A binder to this site on a gamma-glutamylcyclotransferase family protein faces a problem of mixed chemistry. The surface is built largely from loops, and it sets aromatic rings beside charged side chains. The rings offer nonpolar area to bury, but the polar groups among them need new partners wherever water is displaced.

The target sequence is: MCYKLFVYGTLKKGLCNHFYLHEATFLGEAITLQAYPLIAPKRWYPYLIDKPGKGKRIRGELYALNLATLKQIDRLEEHPRYYKRKVIEILVNGKRQEAFTYFFASFIPYWEFTFLEEFPSKEE

The starting design, a helical minibinder of 92 residues, is: SKLSPEERNRFIARLLFHPLRRLVRRNGLKTVDEAIKLAVKQLGDAAKAAGFTKEDFERLLRIVFRKILAGEELSEEDFKEIVKIFERADAR

A model of the two together, with the target as the first chain:
Amino acid sequence: MCYKLFVYGTLKKGLCNHFYLHEATFLGEAITLQAYPLIAPKRWYPYLIDKPGKGKRIRGELYALNLATLKQIDRLEEHPRYYKRKVIEILVNGKRQEAFTYFFASFIPYWEFTFLEEFPSKEE
Amino acid sequence: SKLSPEERNRFIARLLFHPLRRLVRRNGLKTVDEAIKLAVKQLGDAAKAAGFTKEDFERLLRIVFRKILAGEELSEEDFKEIVKIFERADAR
């Protein structure tokens, strides 16, 4: 069975956890249909908050992957306790698709932090 | 109703504990020095951009990794020390 995963953080190409996607197929750069708060305190690690309509539309990457890879990423993200996997809508080349992504699973006062459209931020 | 800078930095310190524990667990790191070396390699540029000196960032990491490798949580004393490090970075 083939699953689609939208990644916005350390799993992205060139970042430290990308090797978990070594058997996955890159489907393209993507953006979320809805806005979400994406924060990265001190620019270290990103936290995506399940508050649709808040923050910004999030730029990331879409991958196709098998169940074994999905389970490995669930372990990396400590799903469901630390990050919760949930289906969202994304756009890839203007076309709507559904994909899994990982939301931070606990309360965070996201309004206290700068909202990002991508991680790492390209802001200089 | 907003958090003070100190309250915000305490919250940030709590948030960062879990990803650093994942770094240790995933890479099988056994010593504080190994963990600091890898974390500086992965995060050093971001820490510098956030205003940390290398010395303060390594001191922060030592506090956190010592607790992670001991299987302990951060104490109130640890949080106070970490917040002071964050305050120095914020001032830059």

All the complexes described here are computer models, and every outcome is a prediction drawn from them, with nothing measured. Each round alters the best design so far, called the reference, and is judged against it.

The first round replaces L with I at position 20, in the binder's first helix, where leucine only grazes the target's Y45. The variant scores far below the reference, and no reliable bound arrangement emerges. Isoleucine branches close to the backbone and may fit this helical position poorly, though no contacts are available to confirm this.

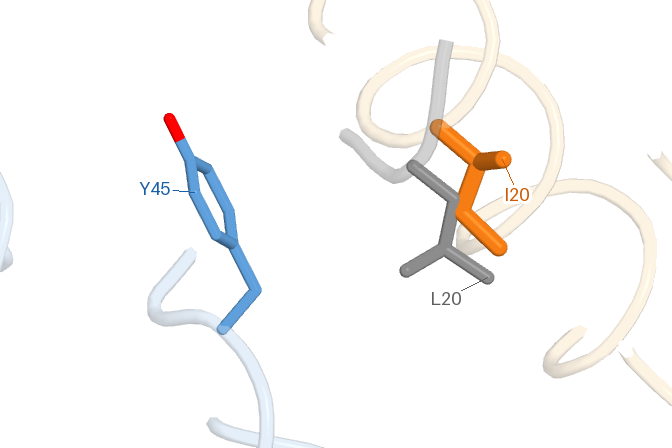
L to I at position 20 beside the target's Y45, with the old side chain gray, the new one orange and target residues blue. In every panel, a dashed line is a polar contact in that particular model; a bond that most other predictions lack is treated as absent in the text.

Round 2 changes R to N at position 8. This first-helix arginine hydrogen bonds to the backbone of the target's E112 and lies against F113. Predicted affinity decreases. Asparagine, probably too short for either role, makes no such bond and hardly reaches F113.

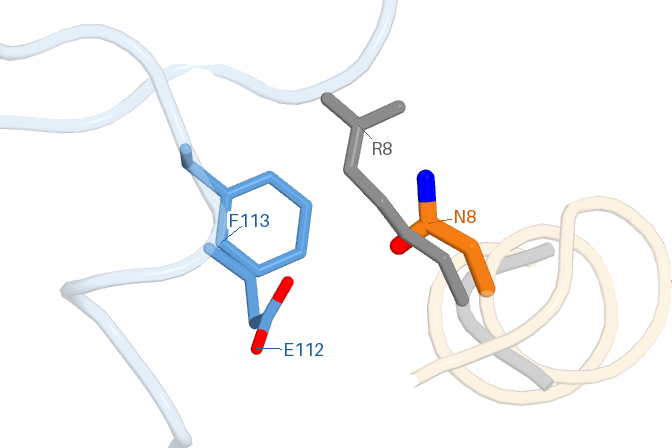
R to N at position 8, with the target's E112 and F113.

Round 3 returns to the leucine at the edge of the target's Y45, with L to M at position 20. The modelled interaction gets stronger, and the variant becomes the reference. Methionine packs against Y45, plausibly because its flexible, unbranched chain can reach the ring. Elsewhere, the binder's F86 gains contact with the target's W44, while its R22 loses a salt bridge to the target's E77.

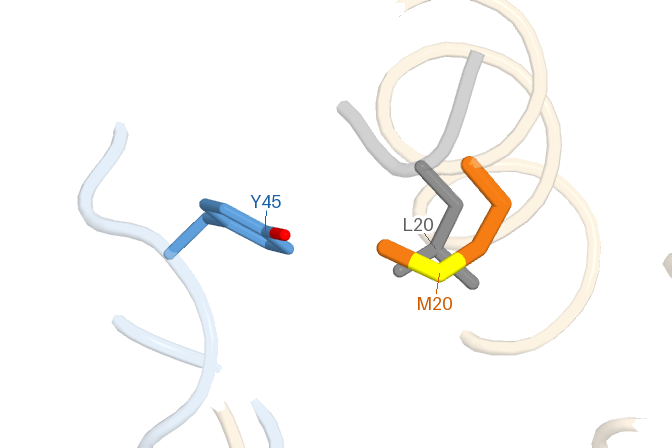
L to M at position 20, with the target's Y45.

In round 4 the replacement is A to L at position 47, a second-helix site that lightly brushes the target's W44. The predicted effect is negative. Leucine does pack on the tryptophan, but the binder's F86 trades W44 for the target's K42, which suggests that the added bulk disturbs the existing fit.

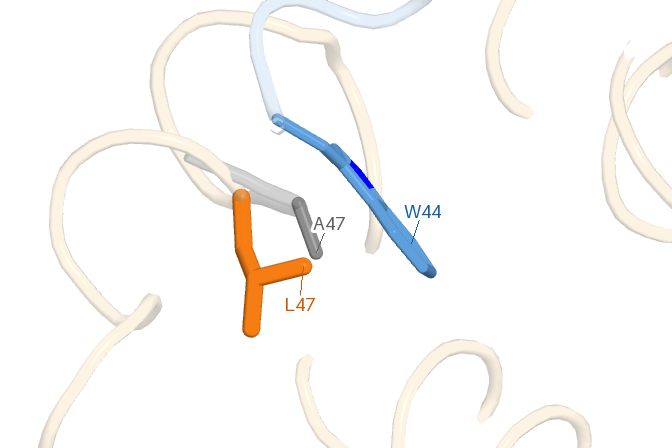
A to L at position 47, with the target's W44.

Round 5 combines R to N at position 8 with F to W at position 86, in the fourth helix. In the reference these residues rest on the target's F113 and W44, respectively. The pair scores far below the reference and yields no dependable model of the complex. The asparagine was already unfavorable alone; the tryptophan may add crowding, but it is not tested separately.

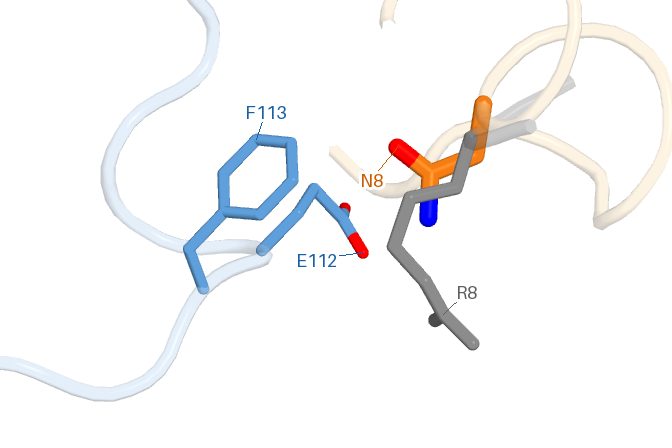
R to N at position 8, with the target's E112 and F113.

Round 6 makes the replacement L to I at position 16, where the first helix meets the target's W44. Predicted affinity is essentially unchanged, and the reference stands. Isoleucine keeps the contact, so either nonpolar shape seems adequate. A new hydrogen bond from the binder's N9 to the target's K42 brings no evident net gain.

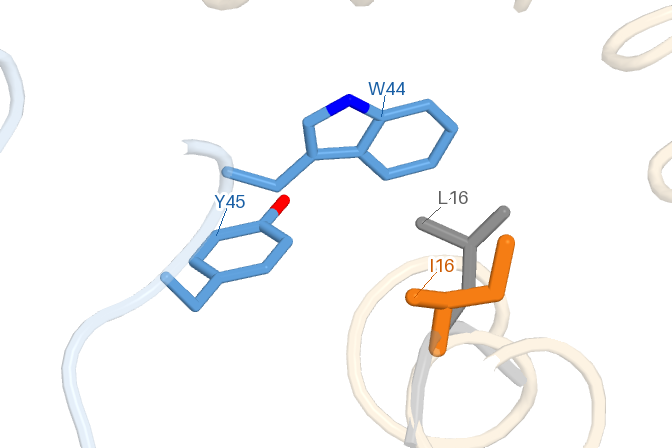
L to I at position 16, with the target's W44 and Y45.

The binder's phenylalanine against the target's W44 is the subject of round 7, F to A at position 86. The modelled interaction gets weaker. Alanine only skims the target's K42, and the binder's L60 also loses W44, although its I12 gains that contact. The phenyl ring probably helps complete a nonpolar pocket around the tryptophan.

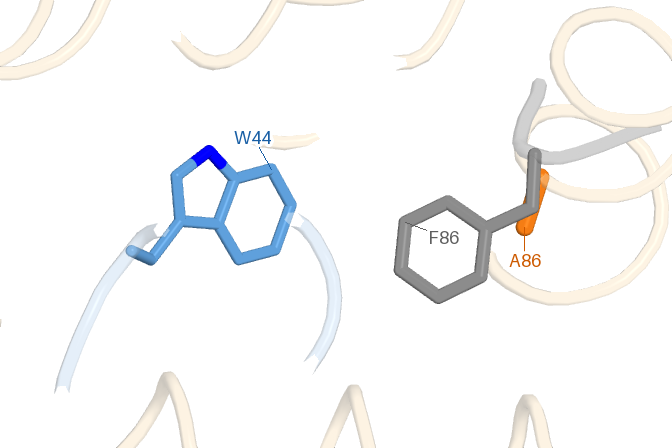
F to A at position 86, with the target's W44.

Round 8 introduces L to W at position 43, where the second helix packs against both W44 and Y45 of the target. Predicted affinity decreases sharply. The new ring touches only W44, the binder's M20 shifts from Y45 to W44, and its F52 loses W44. An oversized side chain seems to rearrange the pocket, at a cost that new polar contacts elsewhere do not repay.

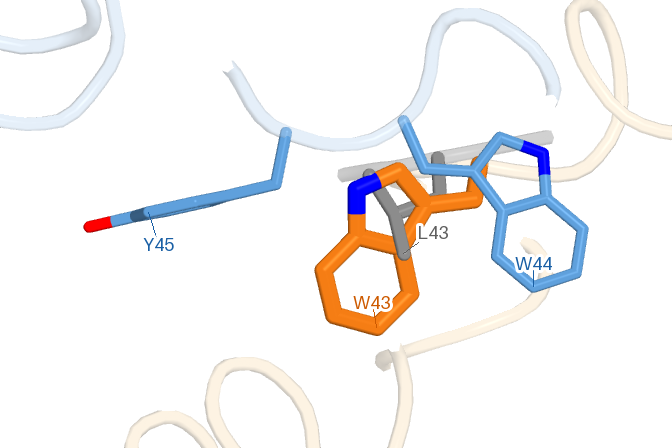
L to W at position 43, with the target's W44 and Y45.

Round 9 tries A to M at position 50, a second-helix residue lying against the target's K42. The variant scores level with the reference and is not kept. Methionine also reaches the target's R43, but covering these flexible, charged side chains may be worth little.

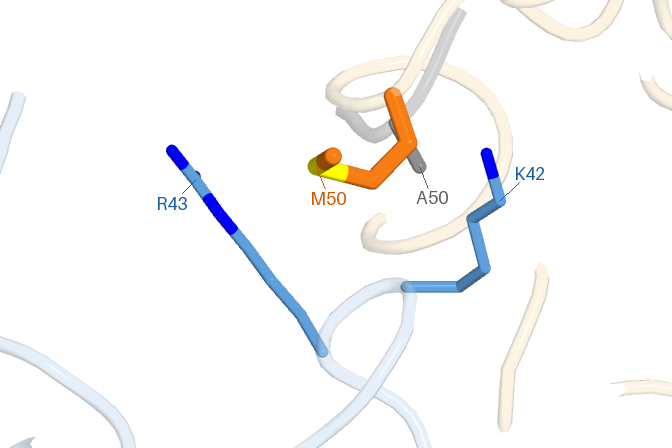
A to M at position 50, with the target's K42 and R43.

Round 10 pairs L to H at position 15 with F to W at position 86. The first-helix leucine packs on the target's Y47 and I108 and hydrogen bonds to Y47 through its backbone, while the phenylalanine contacts W44. The predicted effect is strongly negative, and the binder cannot be placed with confidence. A polar histidine in a nonpolar patch could be responsible, as could the larger ring at 86.

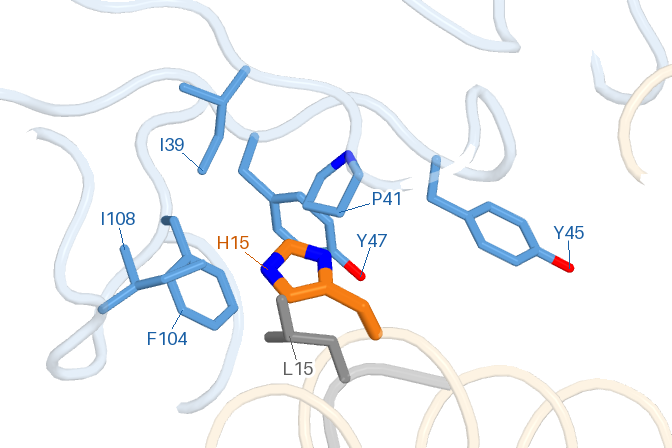
L to H at position 15, overlaid on the earlier design's pose, with the target's I39, P41, Y45, Y47, F104 and I108.

In round 11, I to M at position 12 accompanies F to A at position 86. The first-helix isoleucine touches the target's P41, K42 and F113, and the phenylalanine its W44. The modelled interaction gets much weaker. Methionine keeps K42 and reaches W44 but leaves P41 and F113, while alanine has no stable partner. The drop exceeds that for the alanine alone, suggesting that isoleucine's compact shape also matters.

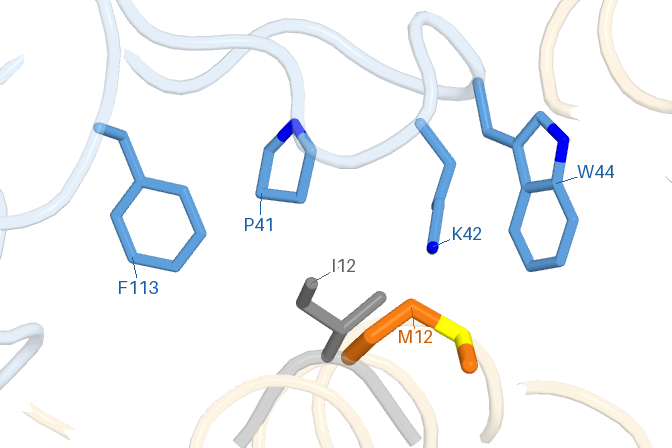
I to M at position 12, with the target's P41, K42, W44 and F113.

Round 12 changes L to F at position 15, the residue against the target's Y47 and I108. This design scores below the reference. Phenylalanine preserves those contacts and adds the target's F104, but the binder's H18 loses a hydrogen bond to the target's E78. The ring may nudge the helix out of place, although the contacts do not clearly explain the result.

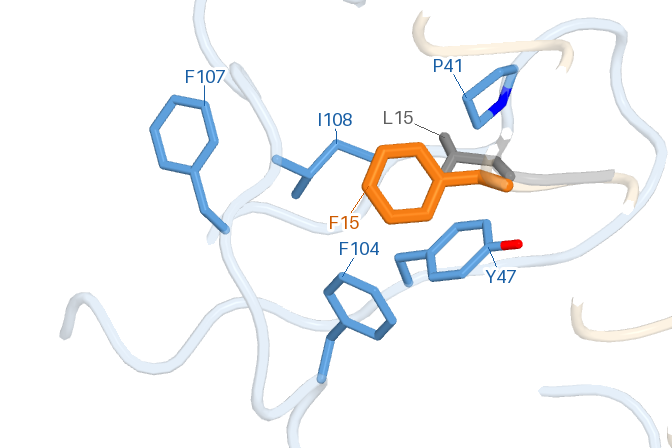
L to F at position 15, with the target's P41, Y47, F104, F107 and I108.

Round 13 replaces P with E at position 19, a first-helix proline resting on the target's Y45. Predicted affinity increases greatly, and this becomes the reference. Glutamate packs on the target's Y45 and Y82 and hydrogen bonds to Y47 and Y82, while the binder's L15 and H18 give up their bonds to Y47 and E78. A carboxylate is a good acceptor for tyrosine hydroxyls, which likely accounts for the gain; removing proline may also ease the helix.

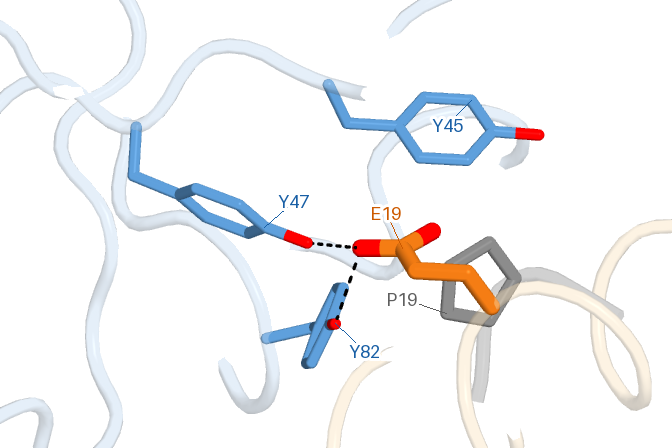
P to E at position 19, with the target's Y45, Y47 and Y82.

Round 14 tests A to S at position 46, where the second helix touches the target's R43. The predicted effect is neutral, so alanine stays. Serine makes the same contact, and its hydroxyl apparently finds no target partner.

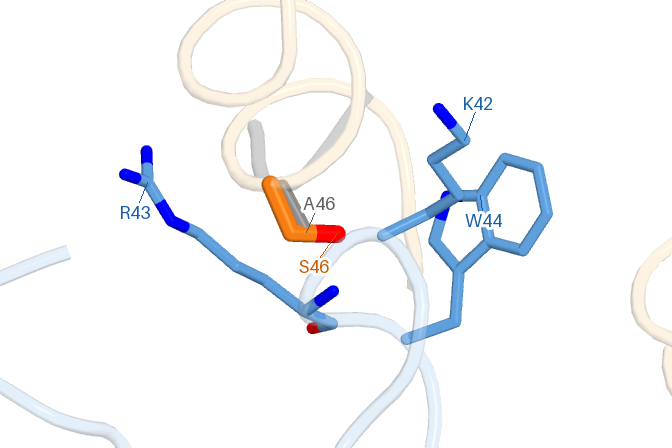
A to S at position 46, with the target's K42, R43 and W44.

Round 15 joins N to Q at position 9, in the first helix, with A to S at position 47. The old residues make only glancing contact with the target's K42 and W44, respectively. The variant scores above the reference, and both replacements are carried forward. Glutamine has no lasting target contact, whereas serine hydrogen bonds to W44, and the binder's R26 gains a bond to the backbone of the target's L76. A small hydroxyl may suit the tryptophan's edge better than leucine's bulk did, but neither replacement is tested alone.

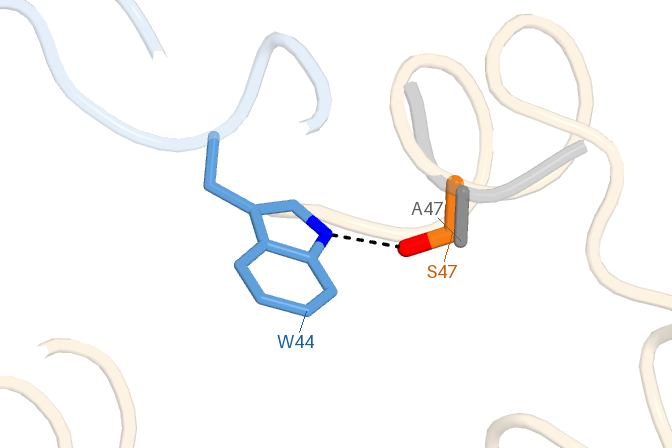
A to S at position 47, with the target's W44.

Round 16 combines S to H at position 1 with A to G at position 46. The terminal serine hydrogen bonds to the target's E112, and the alanine touches its R43. The modelled interaction is about as strong as before, and the reference is retained. Histidine makes a backbone hydrogen bond with the target's W111, glycine scarcely meets K42 and R43, and the binder's K2 loses its bond to E112. Both positions seem tolerant, unless opposing effects cancel.

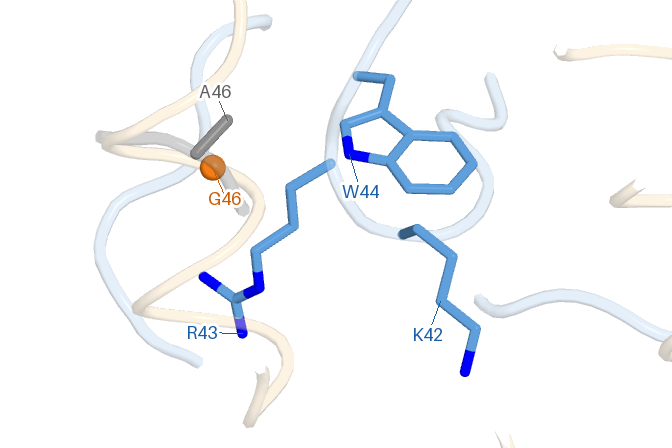
A to G at position 46, with the target's K42, R43 and W44.

Round 17 makes the replacement E to I at position 19, where glutamate contacts the target's Y45, Y47 and Y82. Predicted affinity decreases steeply. Isoleucine retains only Y45, and the binder's M20 loses that ring. Since isoleucine also lacks proline's backbone constraint, the result suggests that glutamate's advantage lies largely in its hydrogen bonds.

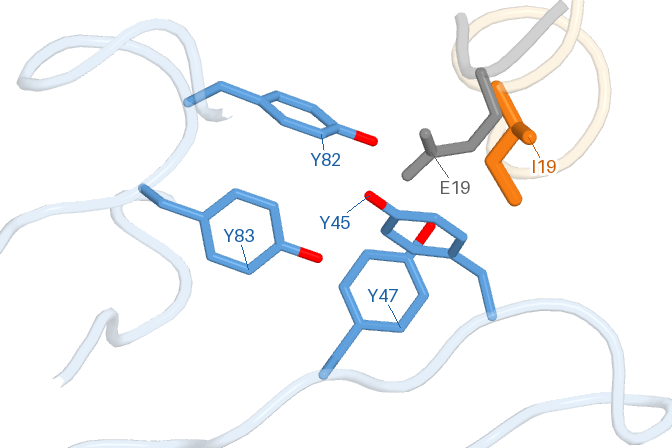
E to I at position 19, with the target's Y45, Y47, Y82 and Y83.

The best design overall is that of round 15, which carries Q9, E19, M20 and S47. It scores far above the starting design, and its interface is modelled with confidence.

Its sequence is: SKLSPEERQRFIARLLFHEMRRLVRRNGLKTVDEAIKLAVKQLGDASKAAGFTKEDFERLLRIVFRKILAGEELSEEDFKEIVKIFERADAR

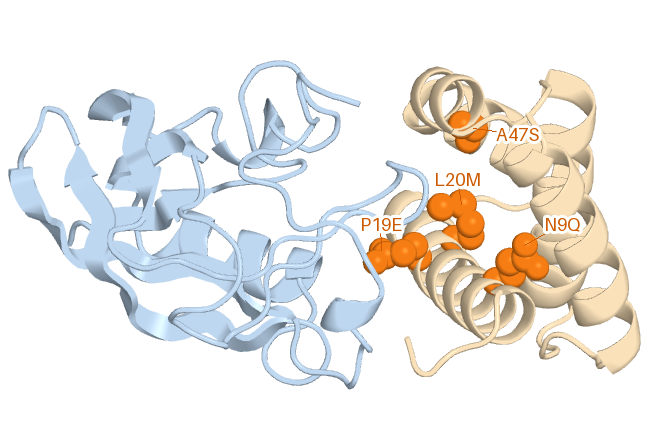
The final complex, with the target pale blue, the binder pale orange and side chains that differ from the start as orange spheres.

The predictions favor a binder that encloses the target's W44 and satisfies the nearby tyrosines. Around W44, this means leucine at binder position 43, phenylalanine at 86, leucine or isoleucine at 16, and a small residue at 47, possibly best as serine. The clearest gain comes from glutamate at 19, bonded to the target's Y47 and Y82, with methionine at 20 against Y45. Along the same helix, the models prefer arginine at 8 by the target's F113, leucine at 15 by Y47, and probably isoleucine at 12. The binder's R22 and R25 pair with the target's E78, and its D90 with K42, though these positions were never varied. Positions 46 and 50 appear permissive.

The changes to avoid, by these predictions, are extra bulk at 15, 43 or 47, isoleucine at 19 or 20, and shortening the side chains at 8 or 86. Tryptophan at 86 is suspect, though it is seen only alongside other replacements. Added contact alone is a poor guide here, and the models respond best to side chains that fit the available space and pair with the target's polar groups.